The target is the bacterial Activator of Hsp90 ATPase homologue 1/2-like C-terminal domain-containing protein.

Target sequence: MGTESAAAVEVVRSVSVPLPQAQTFELFAEVVVEPRSGGRWFERGVDGSECLWGRVAAWDPPRKVVLLWQIGADWQFDPNFETEVEVTFTDDGAGRTRVDLRHRNLERYGDSAEQMRAIFDDPSGWAGTLARFAGVAAETAHRKS

Starting minibinder: MIEVPEEEREEAREEFRELLEKHGVDGDEVLESLPSPAYYPHPAYGLAARFSAALRRLRERDR

Every structure here, like every gain, loss or tie, is a computational estimate rather than a measurement.

The first round makes three replacements in the binder: H23I, Y40A and R50Y. His23 touches the target's Ala118 and Ile119 and hydrogen-bonds to its Gln115 and Asp122, while Tyr40 and Arg50 meet target Glu43, the arginine through a salt bridge. The variant ranks worse than the start. Ile23 keeps only Ile119, and the salt bridge disappears, so lost polar pairings are a plausible cause.

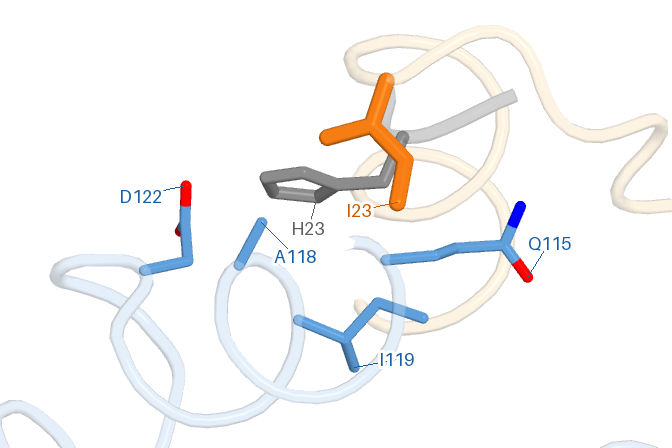
H23I, with the old side chain gray, the new one orange, and target Gln115, Ala118, Ile119 and Asp122 blue. Here and below, any dashes link polar atoms that lie close in one sampled model; only those that persist from model to model count as bonds in the text.

Round two tries L20Y, A44P and A48L. Leu20 rests on target Trp75, both alanines contact target Thr129, and Ala48 also meets target Arg132. This too ranks worse. Pro44 gains packing, but binder Phe16, Leu19 and Lys22 lose contacts, suggesting that the combination unsettles the first helix.

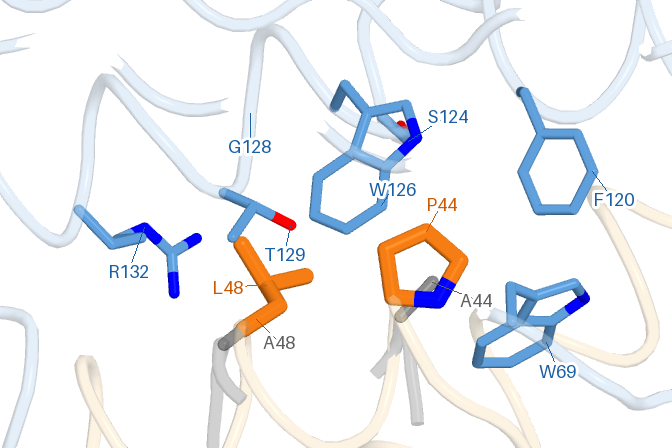
A44P and A48L near target Phe120, Trp126, Thr129 and Arg132.

Next come R9Y, A38S and H42G. Arg9 and Ala38 only graze the target loop around Val46, whereas His42 lies against target Trp69 and Trp75. The ranking hardly moves. Tyr9 and Ser38 engage that loop, perhaps offsetting the packing that glycine gives up.

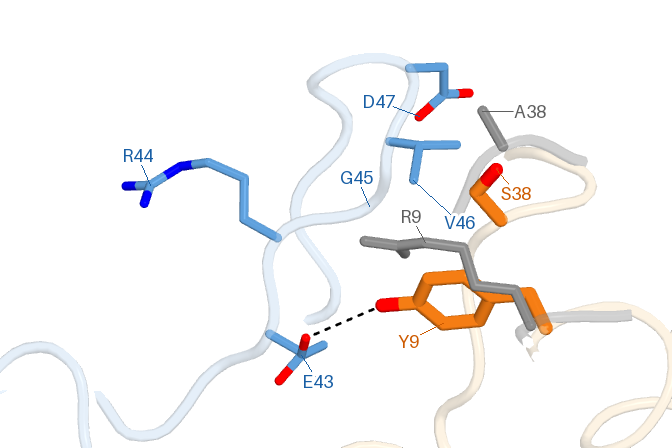
R9Y and A38S beside the target stretch from Glu43 to Asp47.

Round four pairs P43S with Y45F. Pro43 sits against target Trp53 and Trp69, and Tyr45 hydrogen-bonds to target Ser124. The result is about level with the start. Ser43 still reaches both tryptophans, and Phe45 touches Ser124 without the hydrogen bonds, which therefore look dispensable.

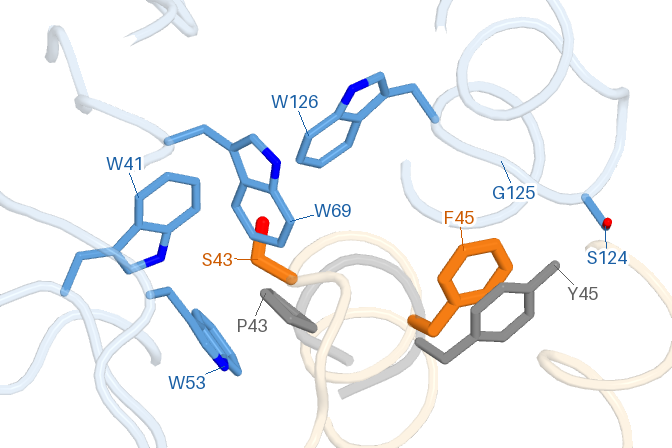
P43S and Y45F with target Trp41, Trp53, Trp69 and Ser124.

Round five combines E8L, A38S and A44P. Glu8 has no steady target partner, Ala38 skims the target's Val46 loop, and Ala44's backbone bonds to target Thr129. This ranks better, and all three replacements carry forward. Ser38 hydrogen-bonds to Val46's backbone, while Pro44 keeps the Thr129 bond and adds target Phe120, Gly125 and Trp126. Proline's nonpolar ring plausibly suits that aromatic patch, but it also appeared in round two's loss, and no replacement is isolated here.

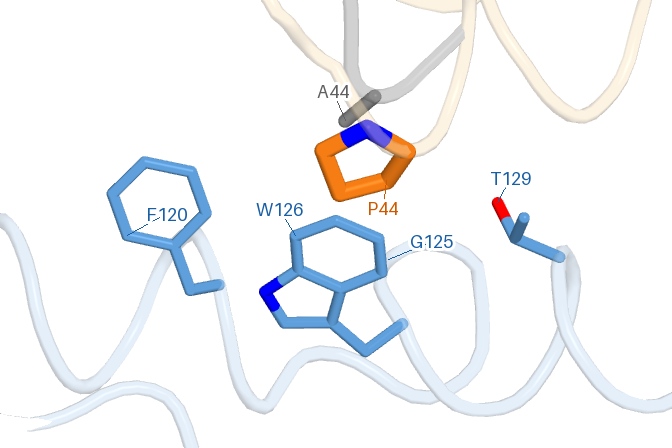
A44P among target Phe120, Gly125, Trp126 and Thr129.

On that background, round six makes P43G, A49W and F51L. Pro43 contacts a cluster of target tryptophans, Ala49 hardly reaches the target, and Phe51 nestles among target residues including Phe28, Val31 and Phe133. The design ranks worse. Gly43 leaves the cluster nearly untouched, Leu51 no longer reaches target Phe28 or Thr129, and Trp49 adds little. Thinner hydrophobic packing is the likely cost.

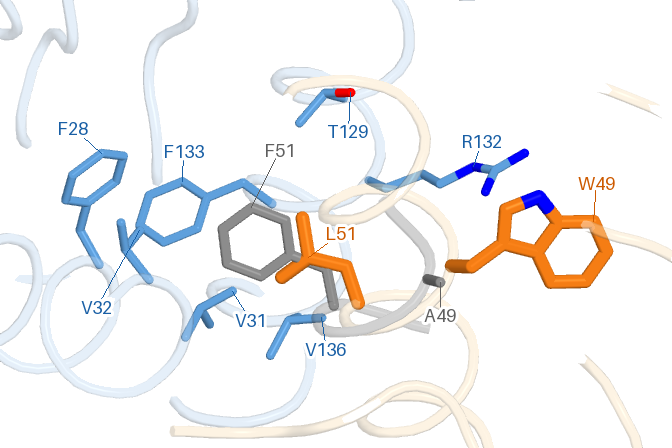
F51L and A49W with target Phe28, Val31, Arg132 and Phe133.

Round seven tests S38A, Y39A and Y45P. Ser38 bonds to target Val46, Tyr39 leans on target Glu43 and Cys51, and Tyr45 bonds to target Ser124. It ranks about even with the best design so far. All three new residues make only glancing contact, so the old interactions may be minor, or losses and benefits may cancel.

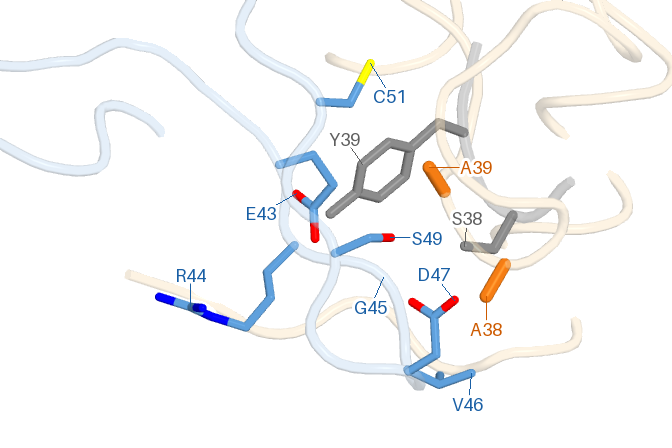
Y39A and S38A near target Glu43, Gly45, Val46 and Cys51.

In round eight, P43S and Y45P alter the proline on the target's tryptophan cluster and the tyrosine at its Ser124. The pair ranks better and joins the best design so far. Neither new residue touches much, so their own contacts do not explain the gain. Elsewhere, binder Tyr39 and Tyr40 add hydrogen bonds to target Ser49 and Glu43. Moving a proline from the loop into the start of the third helix may favor a more suitable backbone shape.

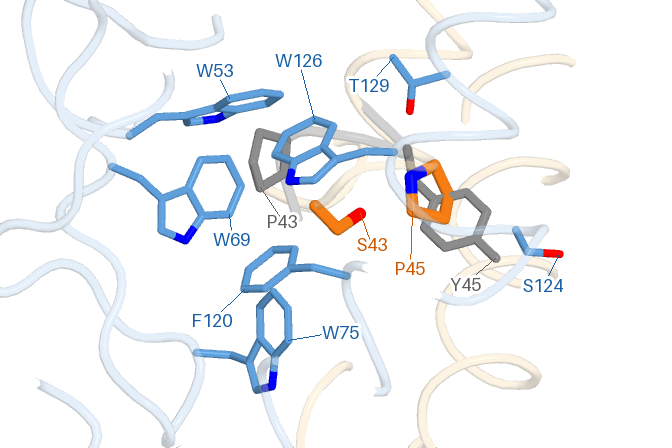
P43S and Y45P with target Trp53, Trp69, Ser124 and Thr129.

Round nine brings Y40Q, H42P and S52E. Tyr40 contacts target Glu43 and Trp53, His42 touches target Trp53 and Ile71 and bonds to the backbone of its Trp75, and Ser52 bonds to target Arg132. The outcome is roughly a tie. Gln40 still meets Glu43, Pro42 preserves the packing, and Glu52 forms a salt bridge with Arg132, apparently a fair exchange.

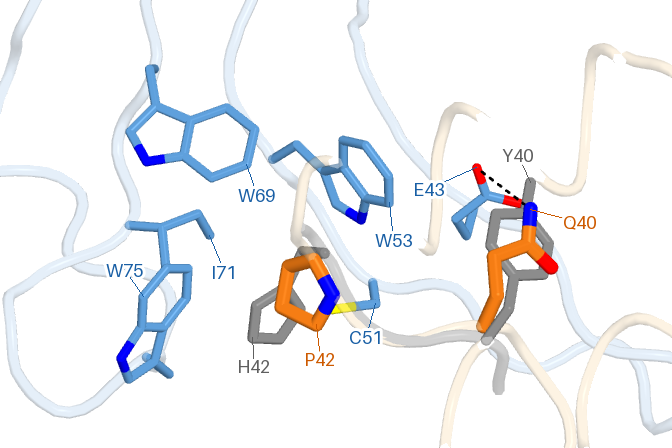
H42P and Y40Q beside target Glu43, Trp53, Ile71 and Trp75.

F16L, S43I and R50E make up round ten. Phe16 presses on target Trp75, Ser43 has little contact, and Arg50 hydrogen-bonds to the backbone of target Val31, Val32 and Phe42. The variant ranks far worse. Although Ile43 reaches target Trp126, Leu16 loses Trp75 and Glu50 loses the backbone bonds. Glutamate cannot donate to carbonyls as arginine does, and its charge probably sits poorly near target Glu43.

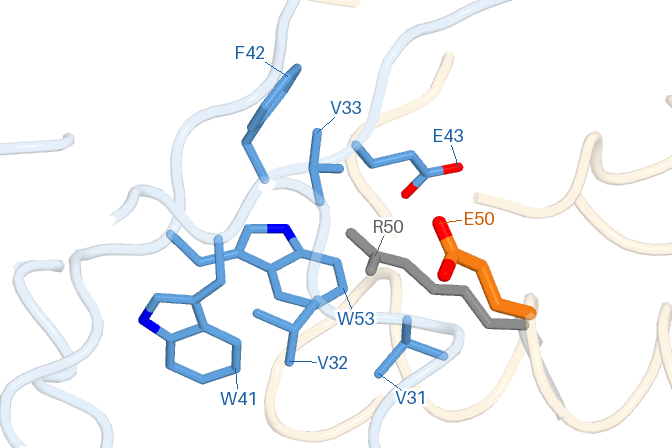
R50E with target Val31, Val32, Phe42 and Glu43.

Round eleven applies L20N, S38T and R50E, changing residues that meet the target's Trp75, Val46 and backbone around Val31, respectively. Again the design ranks far worse. No reliable bound arrangement emerges, so new contacts cannot be read. Sharing two large losses makes R50E a suspect, though putting polar asparagine in leucine's place could also matter.

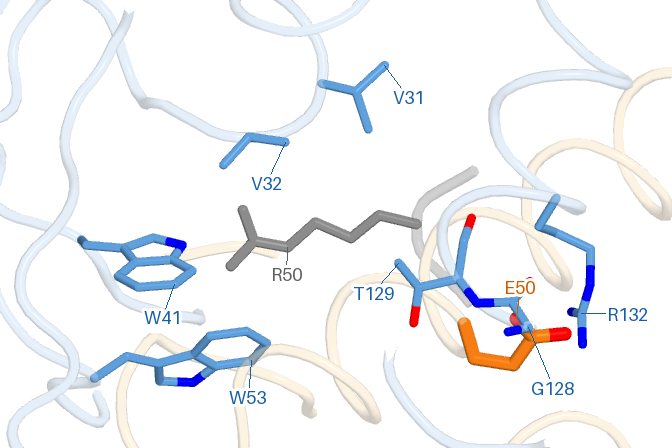
R50E, with the variant laid onto the earlier design's pose, near target Val31, Val32, Trp41 and Trp53.

Round twelve changes the third helix with P45T, A48W and L58D. Pro45 is scarcely in contact, Ala48 fits against target Thr129 and Arg132, and Leu58 meets target Glu139 and Arg143. This ranks much worse. Asp58 forms a salt bridge with Arg143, but binder Asp62 now lies near the like-charged Glu139, and binder Glu15 loses its bridge to Arg132. Trp48 finds no additional partners and may be too bulky, as leucine may have been in round two.

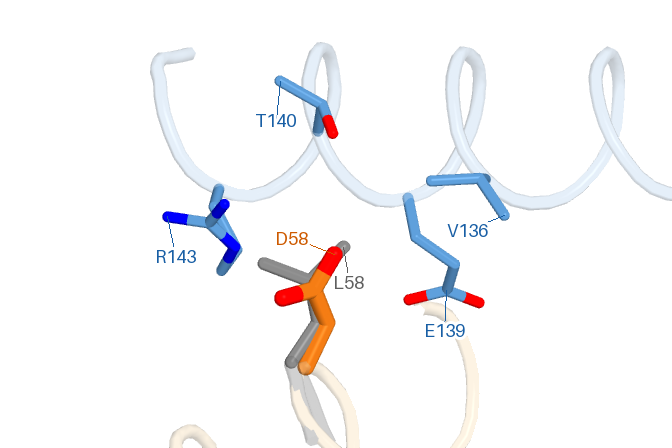
L58D beside target Val136, Glu139, Thr140 and Arg143.

Round thirteen introduces L19V, V25I and H42F. Leu19 covers target Ile119, Asp122 and Ser124, Val25 touches target Gln115, and His42 sits by target Trp53, Ile71 and Trp75. The trio ranks far worse. Val19 loses Ser124, Ile25 keeps Gln115, and Phe42 packs without bonding to Trp75. Pro42 shed that bond without evident cost, so suspicion falls more on valine, which is shorter than leucine and less suited to helices. The contacts alone do not explain so large a drop.

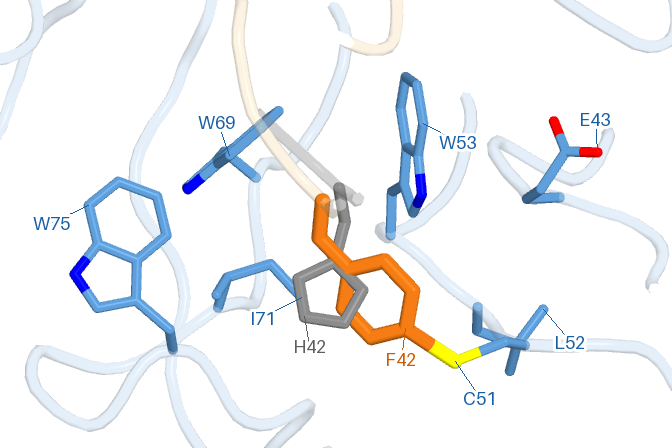
H42F among target Cys51, Trp53, Ile71 and Trp75.

E15R and H42P follow in round fourteen, replacing the glutamate paired with target Arg132 and that same histidine. The ranking is essentially unchanged. Arg15 has no stable partner, while Pro42 again holds target Trp53 and Ile71. Neither the old salt bridge nor the histidine's hydrogen bond seems essential, though a new bridge from binder Arg9 to target Glu43 may compensate.

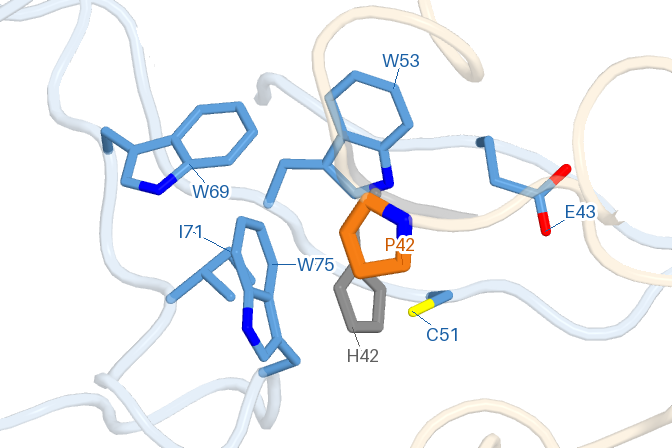
H42P with target Trp53, Ile71 and Trp75.

Round fifteen tries S38N and L58E, where serine bonds to target Val46 and leucine meets target Glu139 and Arg143. It ranks about the same as the best design so far. Asn38 stays against Val46, and Glu58 pairs with Arg143. An acid is thus tolerated at 58, hinting that round twelve suffered from its other replacements or from aspartate's shorter, less helix-friendly side chain.

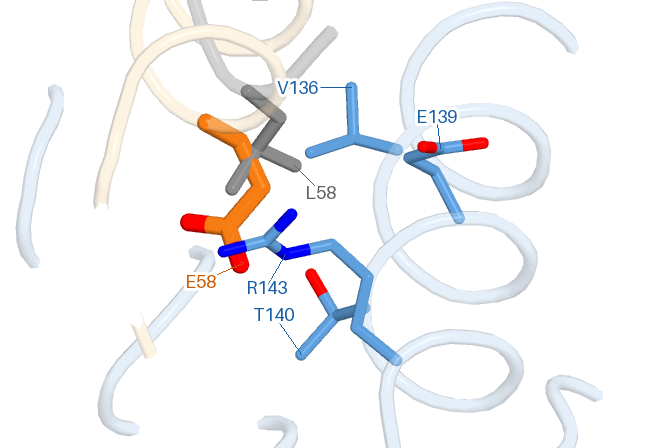
L58E near target Glu139 and Arg143.

Round sixteen makes P45L, R50F and F51T. Pro45 only brushes the target, Arg50 holds the target backbone, and Phe51 occupies the target's hydrophobic patch around Phe28. The result ranks far worse. Leu45 adds little, Phe50 touches target Val31 without hydrogen bonds, and Thr51 retains only target Arg132 and Phe133. Two neighboring anchors have probably been weakened together.

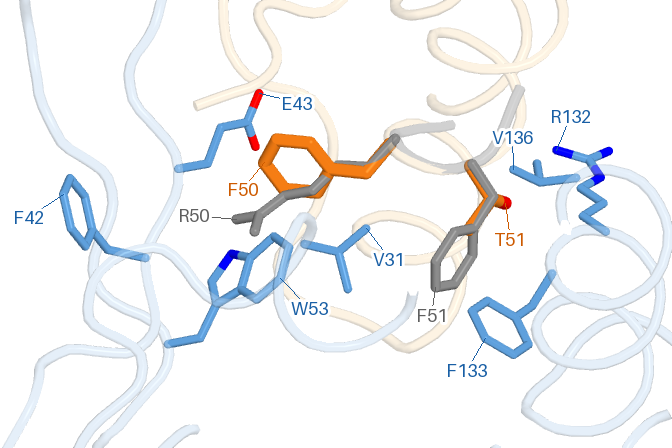
F51T and R50F with target Val31, Phe42, Arg132 and Phe133.

In round seventeen the replacements are H42Y and L47Y. His42 adjoins target Trp53, Ile71 and Trp75, and Leu47 lies among target Val32, Trp53 and Thr129. The pair ranks worse. Tyr42 packs much as phenylalanine did, while Tyr47 trades Val32 and Thr129 for target Val31, Trp41 and Trp126. The larger rings may fit awkwardly, but the contacts offer no clear cause.

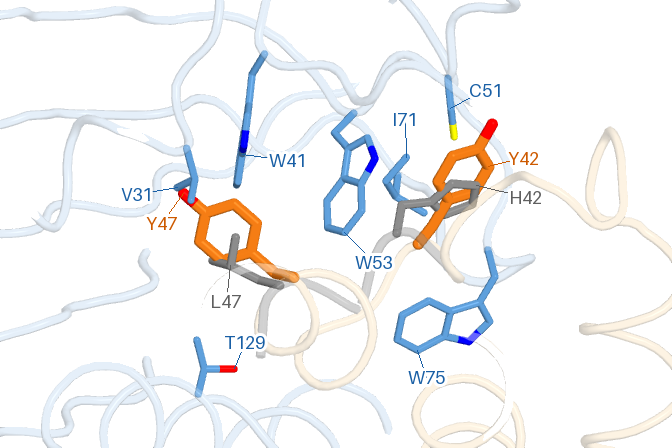
L47Y and H42Y among target Val31, Trp41, Trp53 and Ile71.

Round eighteen tests F16G and L19Q in the first helix, where Phe16 meets target Trp75 and Leu19 spans target Ile119, Asp122 and Ser124. This ranks much worse. Gln19 gains a hydrogen bond to Ile119's backbone but loses Ser124, and Gly16 makes no lasting contact. Glycine likely costs both aromatic packing and helix stability.

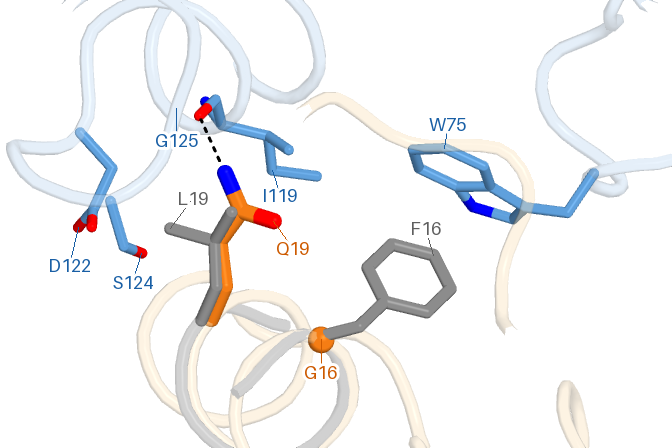
L19Q and F16G with target Trp75, Ile119, Asp122 and Ser124.

Round nineteen combines V25I, Y40K and A48P. Val25 touches target Gln115, Tyr40 lies on target Glu43 and Trp53, and Ala48 meets target Thr129 and Arg132. The design ranks far worse. The binder shifts on the target, with Lys40 losing both partners and Pro48 keeping only Thr129. Since glutamine was tolerated at 40, a likely contributor is proline distorting the third helix, deeper in than positions 44 and 45.

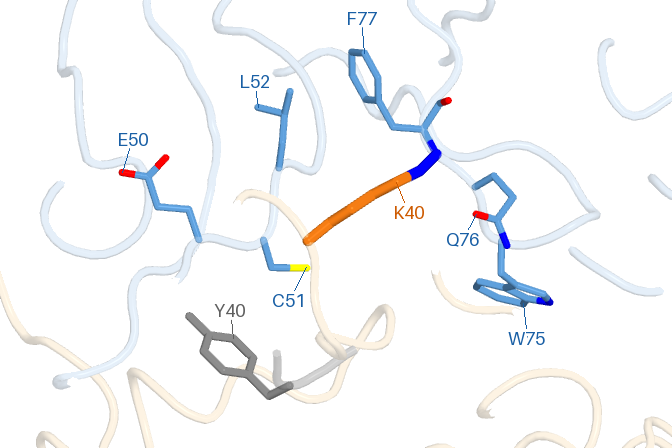
Y40K, with the old binder laid onto the new pose, near target Glu50, Cys51 and Trp75.

The best design overall comes from round eight and carries E8L, A38S, P43S, A44P and Y45P. It ranks far better than the start, with a confidently predicted interface.

Final sequence: MIEVPEELREEAREEFRELLEKHGVDGDEVLESLPSPSYYPHSPPGLAARFSAALRRLRERDR

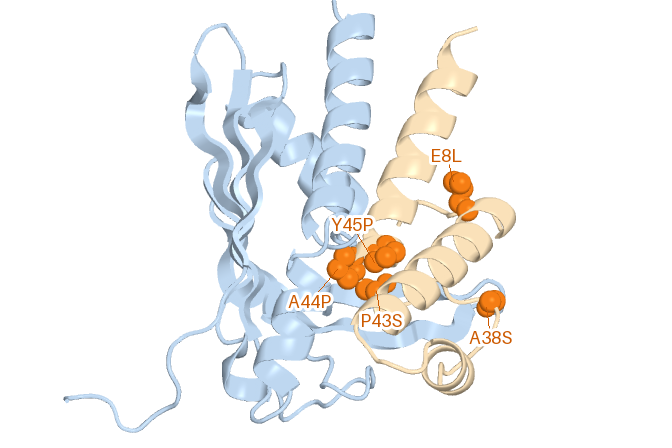
The final complex, with the target pale blue, the binder pale orange and side chains that differ from the start as orange spheres.

Because replacements always came in groups, the lessons for single positions are inferences. The predictions favor a third helix with aromatic Phe51 against target Phe28, Val31 and Phe133, Arg50 donating hydrogen bonds to the target backbone, a moderately sized hydrophobic residue at 47 and a small one at 48. In the first helix, they favor Phe16 and Leu20 on target Trp75, Leu19 on target Ile119, and a hydrogen-bonding His23 by target Asp122. They also favor prolines at 44 and 45, together with Ser43.

Binder positions 15, 38, 39, 52 and 58 appear more forgiving, and 42 accepts proline or glycine, though larger aromatic rings there appear only in losing designs. The modelled results argue against shrinking the hydrophobic anchors, replacing Arg50 with an acid or an aromatic ring, and putting bulk or proline at 48.